# Side-chain edits in a minibinder against a Rap1a immunity protein

The target was a Rap1a immunity protein domain-containing protein from the Erythrobacter/Porphyrobacter group.

Target sequence: MIRYLALLVALSLTAAVPSNAADKDISVAEFLEIWNSIDGLAINKEIEETGTFDPAKHPAFARAIGLTRSTGQAYRERIKAERAAGITPHSCLPESEVNLESDVVIPHLRSYAPDQRQNMTLAEAFADLMARTYPCP

Starting binder sequence: EDEDDFWKRIVHMIMRFVRRLIRRIEEEDEEEDEEERERRLKELLAVILLYFILLRGDEEEEEED

Predicted complex (target, then binder):
């Protein structure tokens, strides 16, 4: 019993946290794996059969949405802190509503070389996109 | 923010876009295979992700007045 409990604890620690250990540390490559694993046909089939879909049935979709939400929230807090400190913020976000009809996030992530994606976090890639899209004068 | 309200907004936005896409296909008398529909759905999801990241955060700051 005692050795069994100690082995379980050690195995949990040494088995490493699953690929979702820390949202802020996820790599571009890891995020794209989650994105590419979204079963869009299953979502589409559920919509056709029921008139809607339930995100709880689509863990890859829910994971991708959550990662992007937390990444954007962290970036907004960075910009807010930089402005409060009197520094030029990393990017100059528009005050008006952004046009959402263009898909720029996934193509931007795919524009990095494969070895870069493994060594770059989603947060770093997103910040790079924001600085390129909304440069400060 | 209530987590259920967040996911309901996500589903609502996706359903609005899907309904608009279906109407366009029917008006053009086109037929799409399942692979093309999946690609368009993933493109829609990327647009929705950008919307929630950028606009929702900025509006929250303004509402605290």
């Amino acid at each position: 019993m005692i050795r069994y409990l100690a082995l379980l604890v050690a195995l949990s620690l040494t088995a490493a946290v699953p690929s979702n250990a820390a949202d802020k540390d996820i790599s571009v490559a890891e995020f794209l794996e989650i994105w590419n694993s979204i079963d869009g046909l299953a979502i589409n089939k559920e919509i056709e059969e029921t008139g809607t879909f339930d995100p709880a049935k689509h863990p890859a979709f829910a994971r991708a949405i959550g990662l992007t939400r937390s990444t954007g929230q962290a970036y907004r807090e960075r910009i807010k802190a930089e402005r409060a400190a009197g520094i030029t913020p990393h990017s100059c976000l528009p005050e008006s509503e952004v046009n959402l009809e263009s898909d720029v996030v996934i193509p931007h992530l795919r524009s990095y070389a494969p070895d870069q994606r493994q060594n770059m976090t989603l947060a770093e890639a997103f910040a790079d996109l924001m600085a390129r899209t909304y440069p400060c004068p | 923010e209530d987590e259920d309200d967040f996911w309901k907004r996500i589903v609502h936005m996706i359903m609005r876009f899907v309904r608009r896409l279906i109407r366009r296909i029917e008006e053009e008398d086109e037929e799409e295979d399942e692979e093309e529909r999946e690609r368009r759905l993933k493109e829609l999801l990327a647009v929705i992700l950008l919307y929630f990241i950028l606009l929702r955060g900025d509006e929250e700051e303004e509402e605290e007045d």

All structures and outcomes were computed, and none was confirmed by experiment.

## Trial 1

The W7→F + E34→A + V47→H + I53→V variant's predicted grip was looser than the starting binder's. Neither could be placed reliably on the target, so contacts offered no explanation.

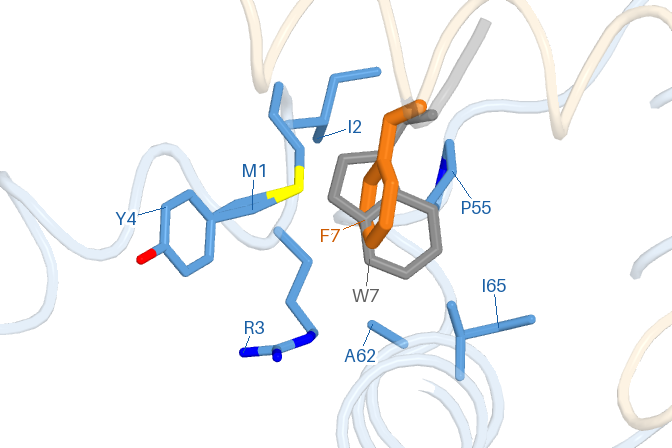
Binder W7→F near target P55, A62 and I65, with the old side chain gray, the new one orange and target residues blue. These views use one predicted model apiece and draw its polar contacts as dashes; a bond that most other predictions lack is treated as absent in the text.

## Trial 2

W7→M + K42→M + Y51→H + E62→D left the predicted hold much tighter than the start's, and was carried forward. A defined binding mode emerged. In the binder's first helix, M7 lay against target P55, F61, A62 and I65; in its second, M42 met target W35 and I38, and H51 met target L100. Flexible, nonpolar methionines plausibly suited these hydrophobic patches, although no edit was isolated.

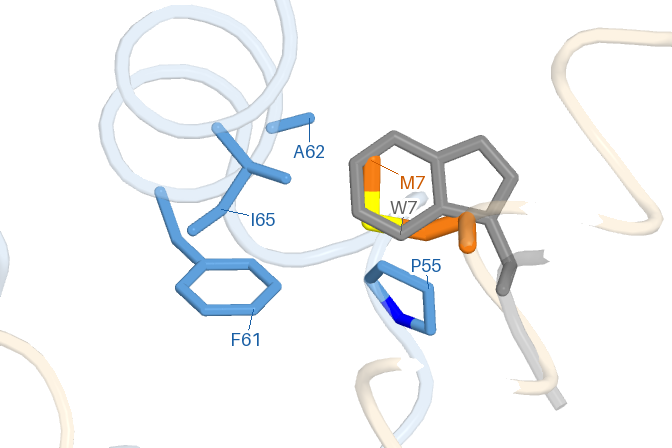
Binder W7→M with target P55, F61, A62 and I65.

## Trial 3

Predicted binding under R19→E + L49→Q was severely impaired, and reliable placement was lost. Binder R19 had only grazed target G51, whereas L49 had rested on target W35 and T68. A polar amide beside that tryptophan may have been costly.

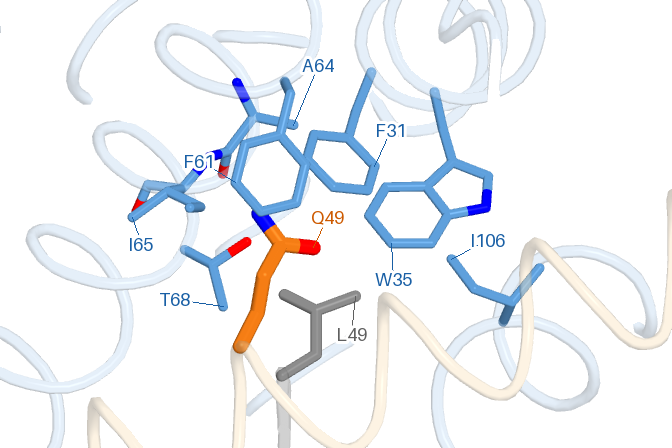
Binder L49→Q with target W35, F61 and T68.

## Trial 4

Carrying F6→Y + L50→M, the binder formed a stronger predicted interaction than the best design so far, and replaced it. Binder Y6 kept contact with target R69 but left I65. Binder position 50 exchanged target V104 for F126 and L129 while retaining V105, suggesting that the longer methionine reached further into a nonpolar patch.

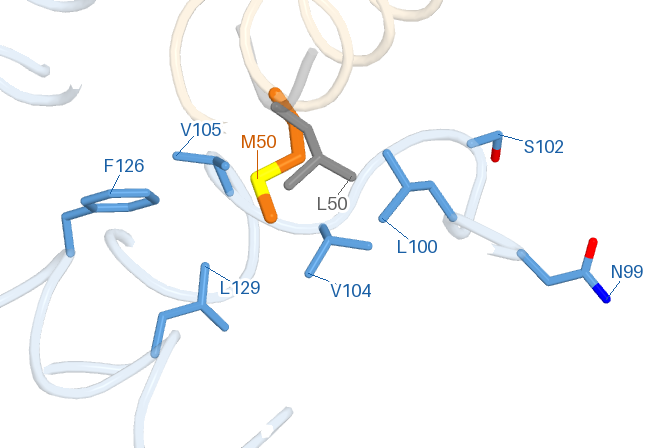
Binder L50→M with target V104, V105, F126 and L129.

## Trial 5

With M15→A + R19→K + L21→F + E38→H, the modelled complex strengthened, and all four edits were kept. Binder E38 had sat near target D39; H38 removed that like-charge pairing and stayed against target G40 and L41, though a hydrogen bond was lost. Binder A15 gave up target T52 and F53, while K19, V18 and I22 gained contacts along target N44, I47 and E48. Charge relief or a reseated first helix could have contributed.

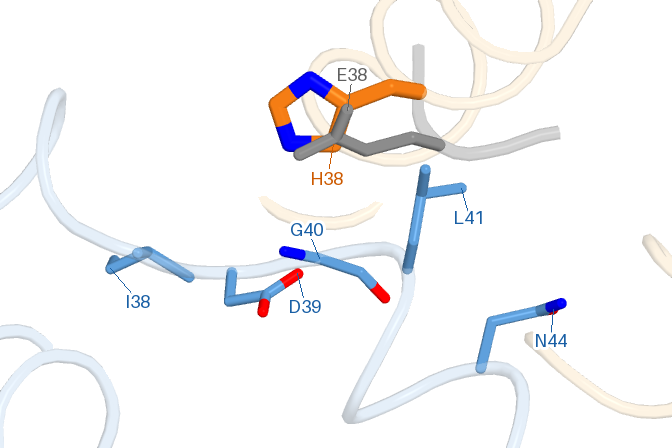
Binder E38→H with target D39, G40 and L41.

## Trial 6

In the E34→D + L49→M variant, predicted recognition was about equal to that of the best design so far, which was retained. Binder D34 still touched target L41. Binder M49 kept target W35 and traded F61, A64 and I65 for T68 and V105, so this site apparently tolerated another nonpolar shape.

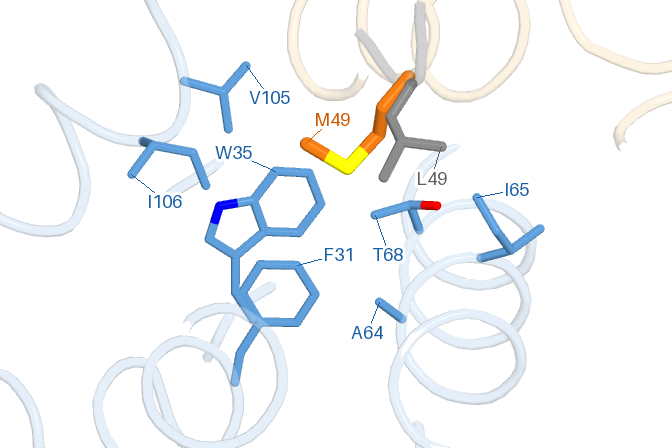
Binder L49→M with target W35, I65, T68 and V105.

## Trial 7

The K19→W + A46→R + V47→Y + L54→N variant's predicted grip was far looser, with no dependable placement. Binder A46 had fitted against target W35 and D103, and L54 against T68, T71, V105 and F126. Crowding by larger side chains and loss of the leucine's nonpolar surface were both plausible causes.

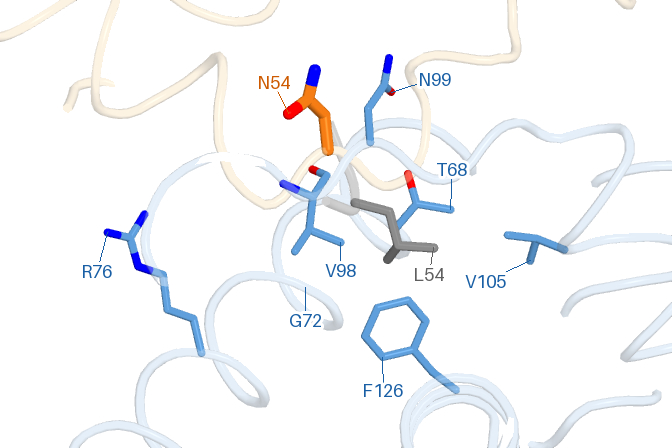
Binder L54→N with target T68, R76, V105 and F126.

## Trial 8

E26→K + V47→A left the predicted hold roughly unchanged and was not adopted. Binder K26 turned a like-charge pairing with target E48 into a salt bridge, while A47 drew back from target S102 and D103. The effects may have cancelled, or both been small.

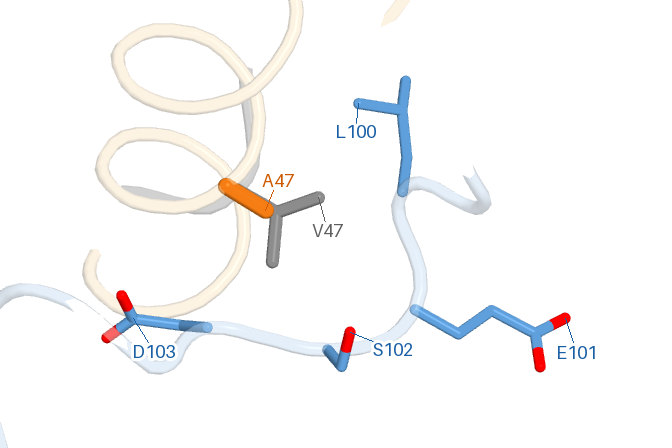
Binder V47→A with target L100, S102 and D103.

## Trial 9

Predicted binding under H38→Y + H51→I was greatly impaired, and the binder shifted. Its Y38 only brushed target I38 and L41, where histidine had rested on G40 and L41, perhaps because the larger ring fitted poorly. Binder position 51 made only marginal contact before and after.

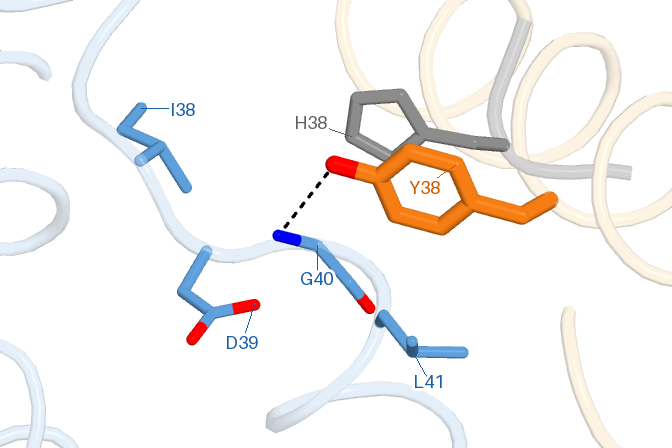
Binder H38→Y with target I38, G40 and L41.

## Trial 10

Carrying E26→R + A46→Q + L54→T + L55→I, the binder formed a much weaker predicted interaction and moved on the target. Its Q46 lost target W35 and D103, T54 merely grazed target T68, and I55 met target F126 instead of M130. These packing changes probably outweighed a new salt bridge from binder R26 to target E48.

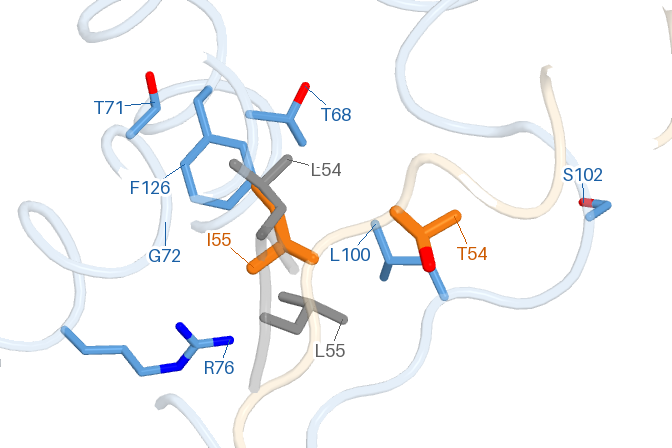
Binder L54→T + L55→I with target T68, T71, R76 and F126.

## Trial 11

With V47→A + E61→P, the modelled complex strengthened and became the best design so far. Binder A47 left target S102 and D103 for L100, which binder F17 and F52 also engaged, and binder H51 hydrogen-bonded to the target N99 backbone. Alanine may have made room for this target loop. However, V47→A had brought no gain alongside E26→K, so the binder's loop proline may have mattered despite lacking stable target contact.

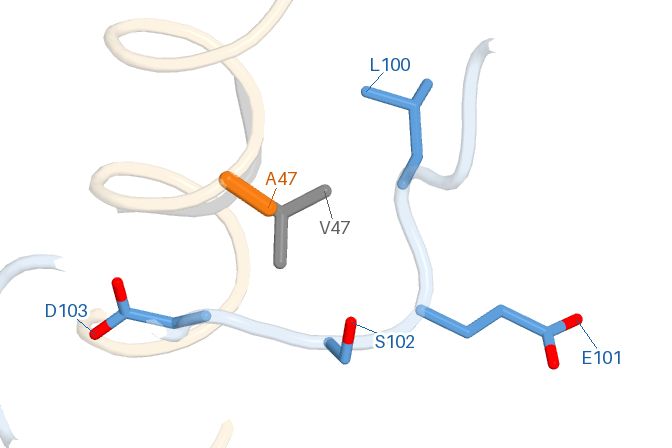
Binder V47→A with target L100, S102 and D103.

## Trial 12

In the Y6→F + K19→R + L41→N + A47→T variant, predicted recognition was far poorer. Binder R19 preserved the lysine's contacts and F6 added target I65, but N41 lost target G40 and N44. Binder T47 met target D103 instead of L100, and F17 also lost L100. The changes at 41 and 47 were therefore the likelier causes.

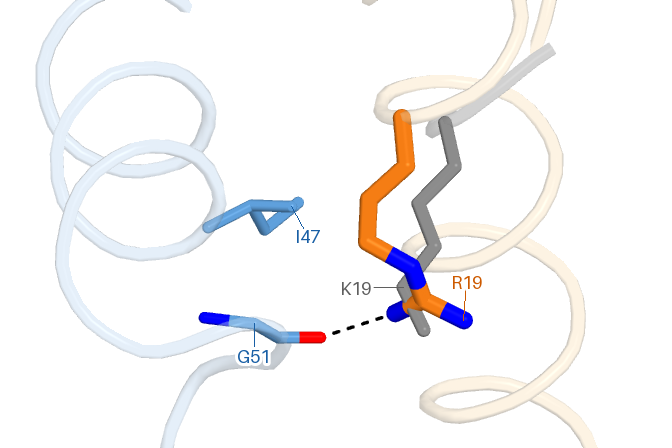
Binder K19→R with target I47 and G51.

## Trial 13

The E36→Q + L41→V variant's predicted grip was looser. Binder position 36 had no lasting target contact in either form. Binder V41 still met target G40 and N44, but binder I22 lost N44 and L45 lost target F61, suggesting that the shorter side chain altered nearby packing.

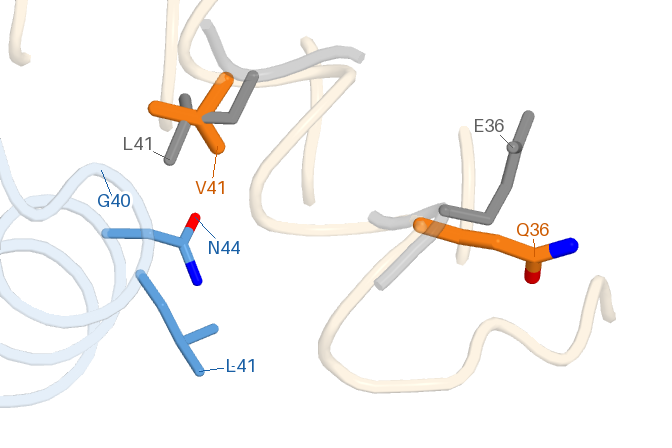
Binder E36→Q + L41→V with target G40, L41 and N44.

## Trial 14

M42→H + L54→Q left the predicted hold far looser. Binder H42 exchanged packing against target W35 and I38 for a hydrogen bond to the I38 backbone. Binder Q54 bonded to target E97 but lost T68, T71, F126 and the backbone bond to R76. The new polar contacts apparently could not replace nonpolar burial.

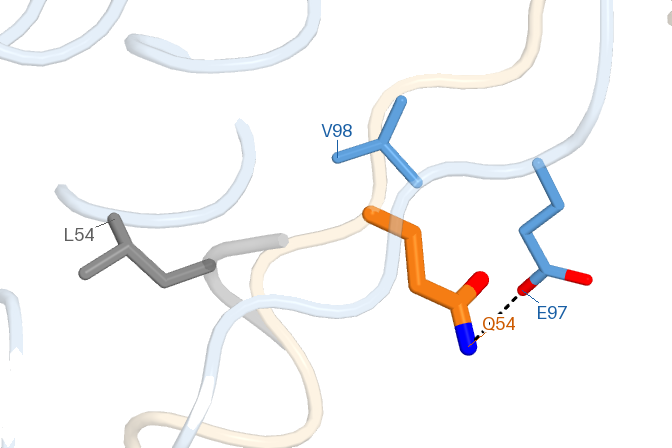
Binder L54→Q with target E97 and V98, the old binder overlaid on the new pose.

## Trial 15

Predicted binding under Y6→Q + R37→Q was impaired. Binder Q6 hydrogen-bonded to target R69, where tyrosine had lain against it, and position 37 remained peripheral. An aromatic face may suit this arginine better than an amide does.

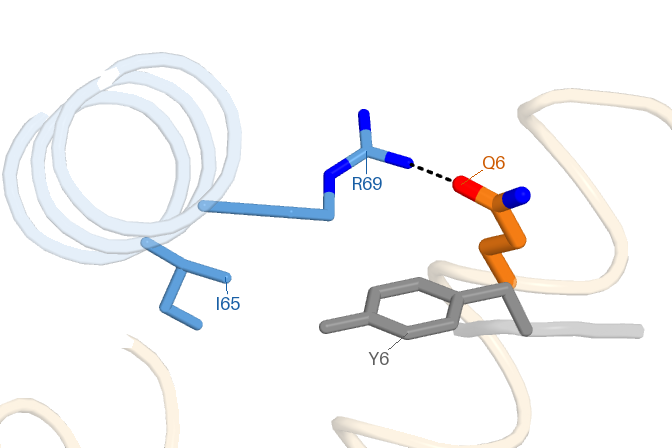
Binder Y6→Q with target I65 and R69.

## Trial 16

Carrying I14→V + E30→L + M42→K + L55→H, the binder formed a weaker predicted interaction. Its K42 retained target W35 and I38 and added hydrogen bonds to their backbones. However, binder V14 lost target F61, and H55 left target L93, F126 and M130 for E97, so reduced hydrophobic contact was a likely cause.

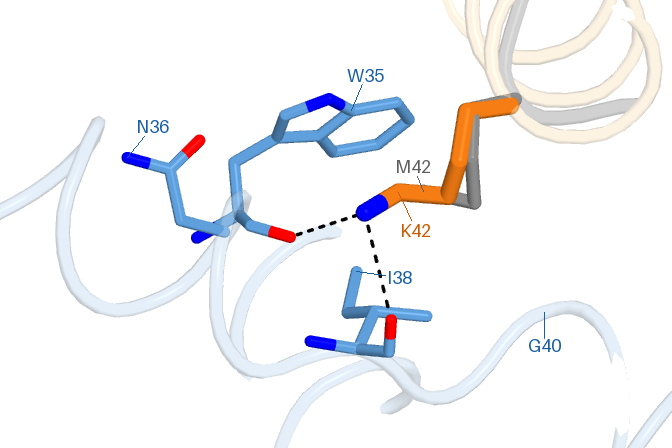
Binder M42→K with target W35 and I38.

## Trial 17

With Y6→E + L41→W, the modelled complex weakened sharply. Binder E6 gained a salt bridge to target R69, and W41 added target I43. Elsewhere, binder F17 and H51 lost their contacts with the target's V98–L100 loop. The bulky tryptophan may have disturbed the fit, although the local contacts did not explain the loss.

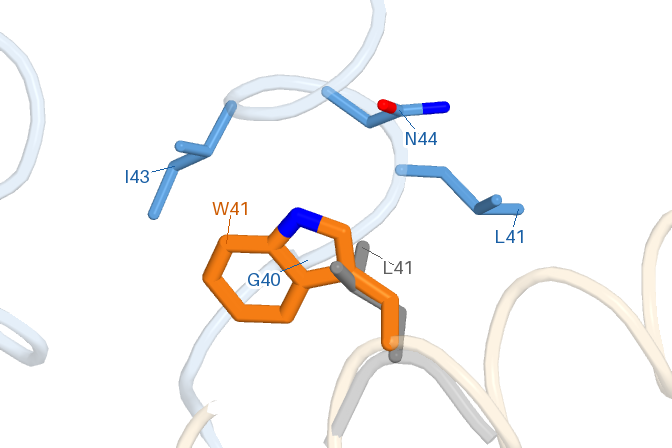
Binder L41→W with target G40, L41, I43 and N44.

## Final design

The trial 11 design was the best overall, with a confidently modelled interface and far stronger predicted binding than the start.

Final binder sequence: EDEDDYMKRIVHMIARFVKRFIRRIEEEDEEEDEEERHRRLMELLAAILMHFILLRGDEEPDEED

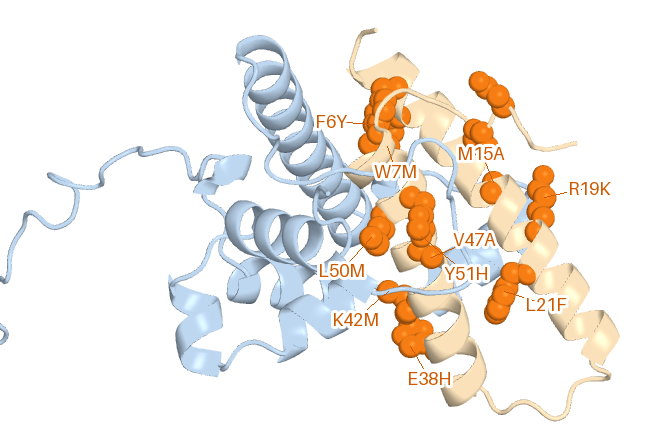
The final complex, with the target pale blue, the binder pale orange and side chains that differ from the start as orange spheres.

## What the target wants from a binder

The predictions favored a largely nonpolar interface across both binder helices, though the evidence came from combined edits. On the first helix, they favored tyrosine at 6 against target R69, and M7 and I14 against the target's F53, P55, F61 and I65 patch.

On the second helix, they favored histidine at 38 and leucine at 41 beside target G40, with methionine at 42 and leucine or methionine at 49 against target W35. Binder M50, L54 and L55 covered the hydrophobic surface around target V105, F126 and M130. Alanine suited binder positions 46 and 47, and H51 hydrogen-bonded to the target N99 backbone.

The predictions argued against polar replacements at binder positions 49, 54 and 55, larger side chains at 46 and 47, and any tested replacement of L41. Variants that added salt bridges to target E48 or R69 showed no net predicted gain, so the models favored preserving close nonpolar packing over adding charge pairs.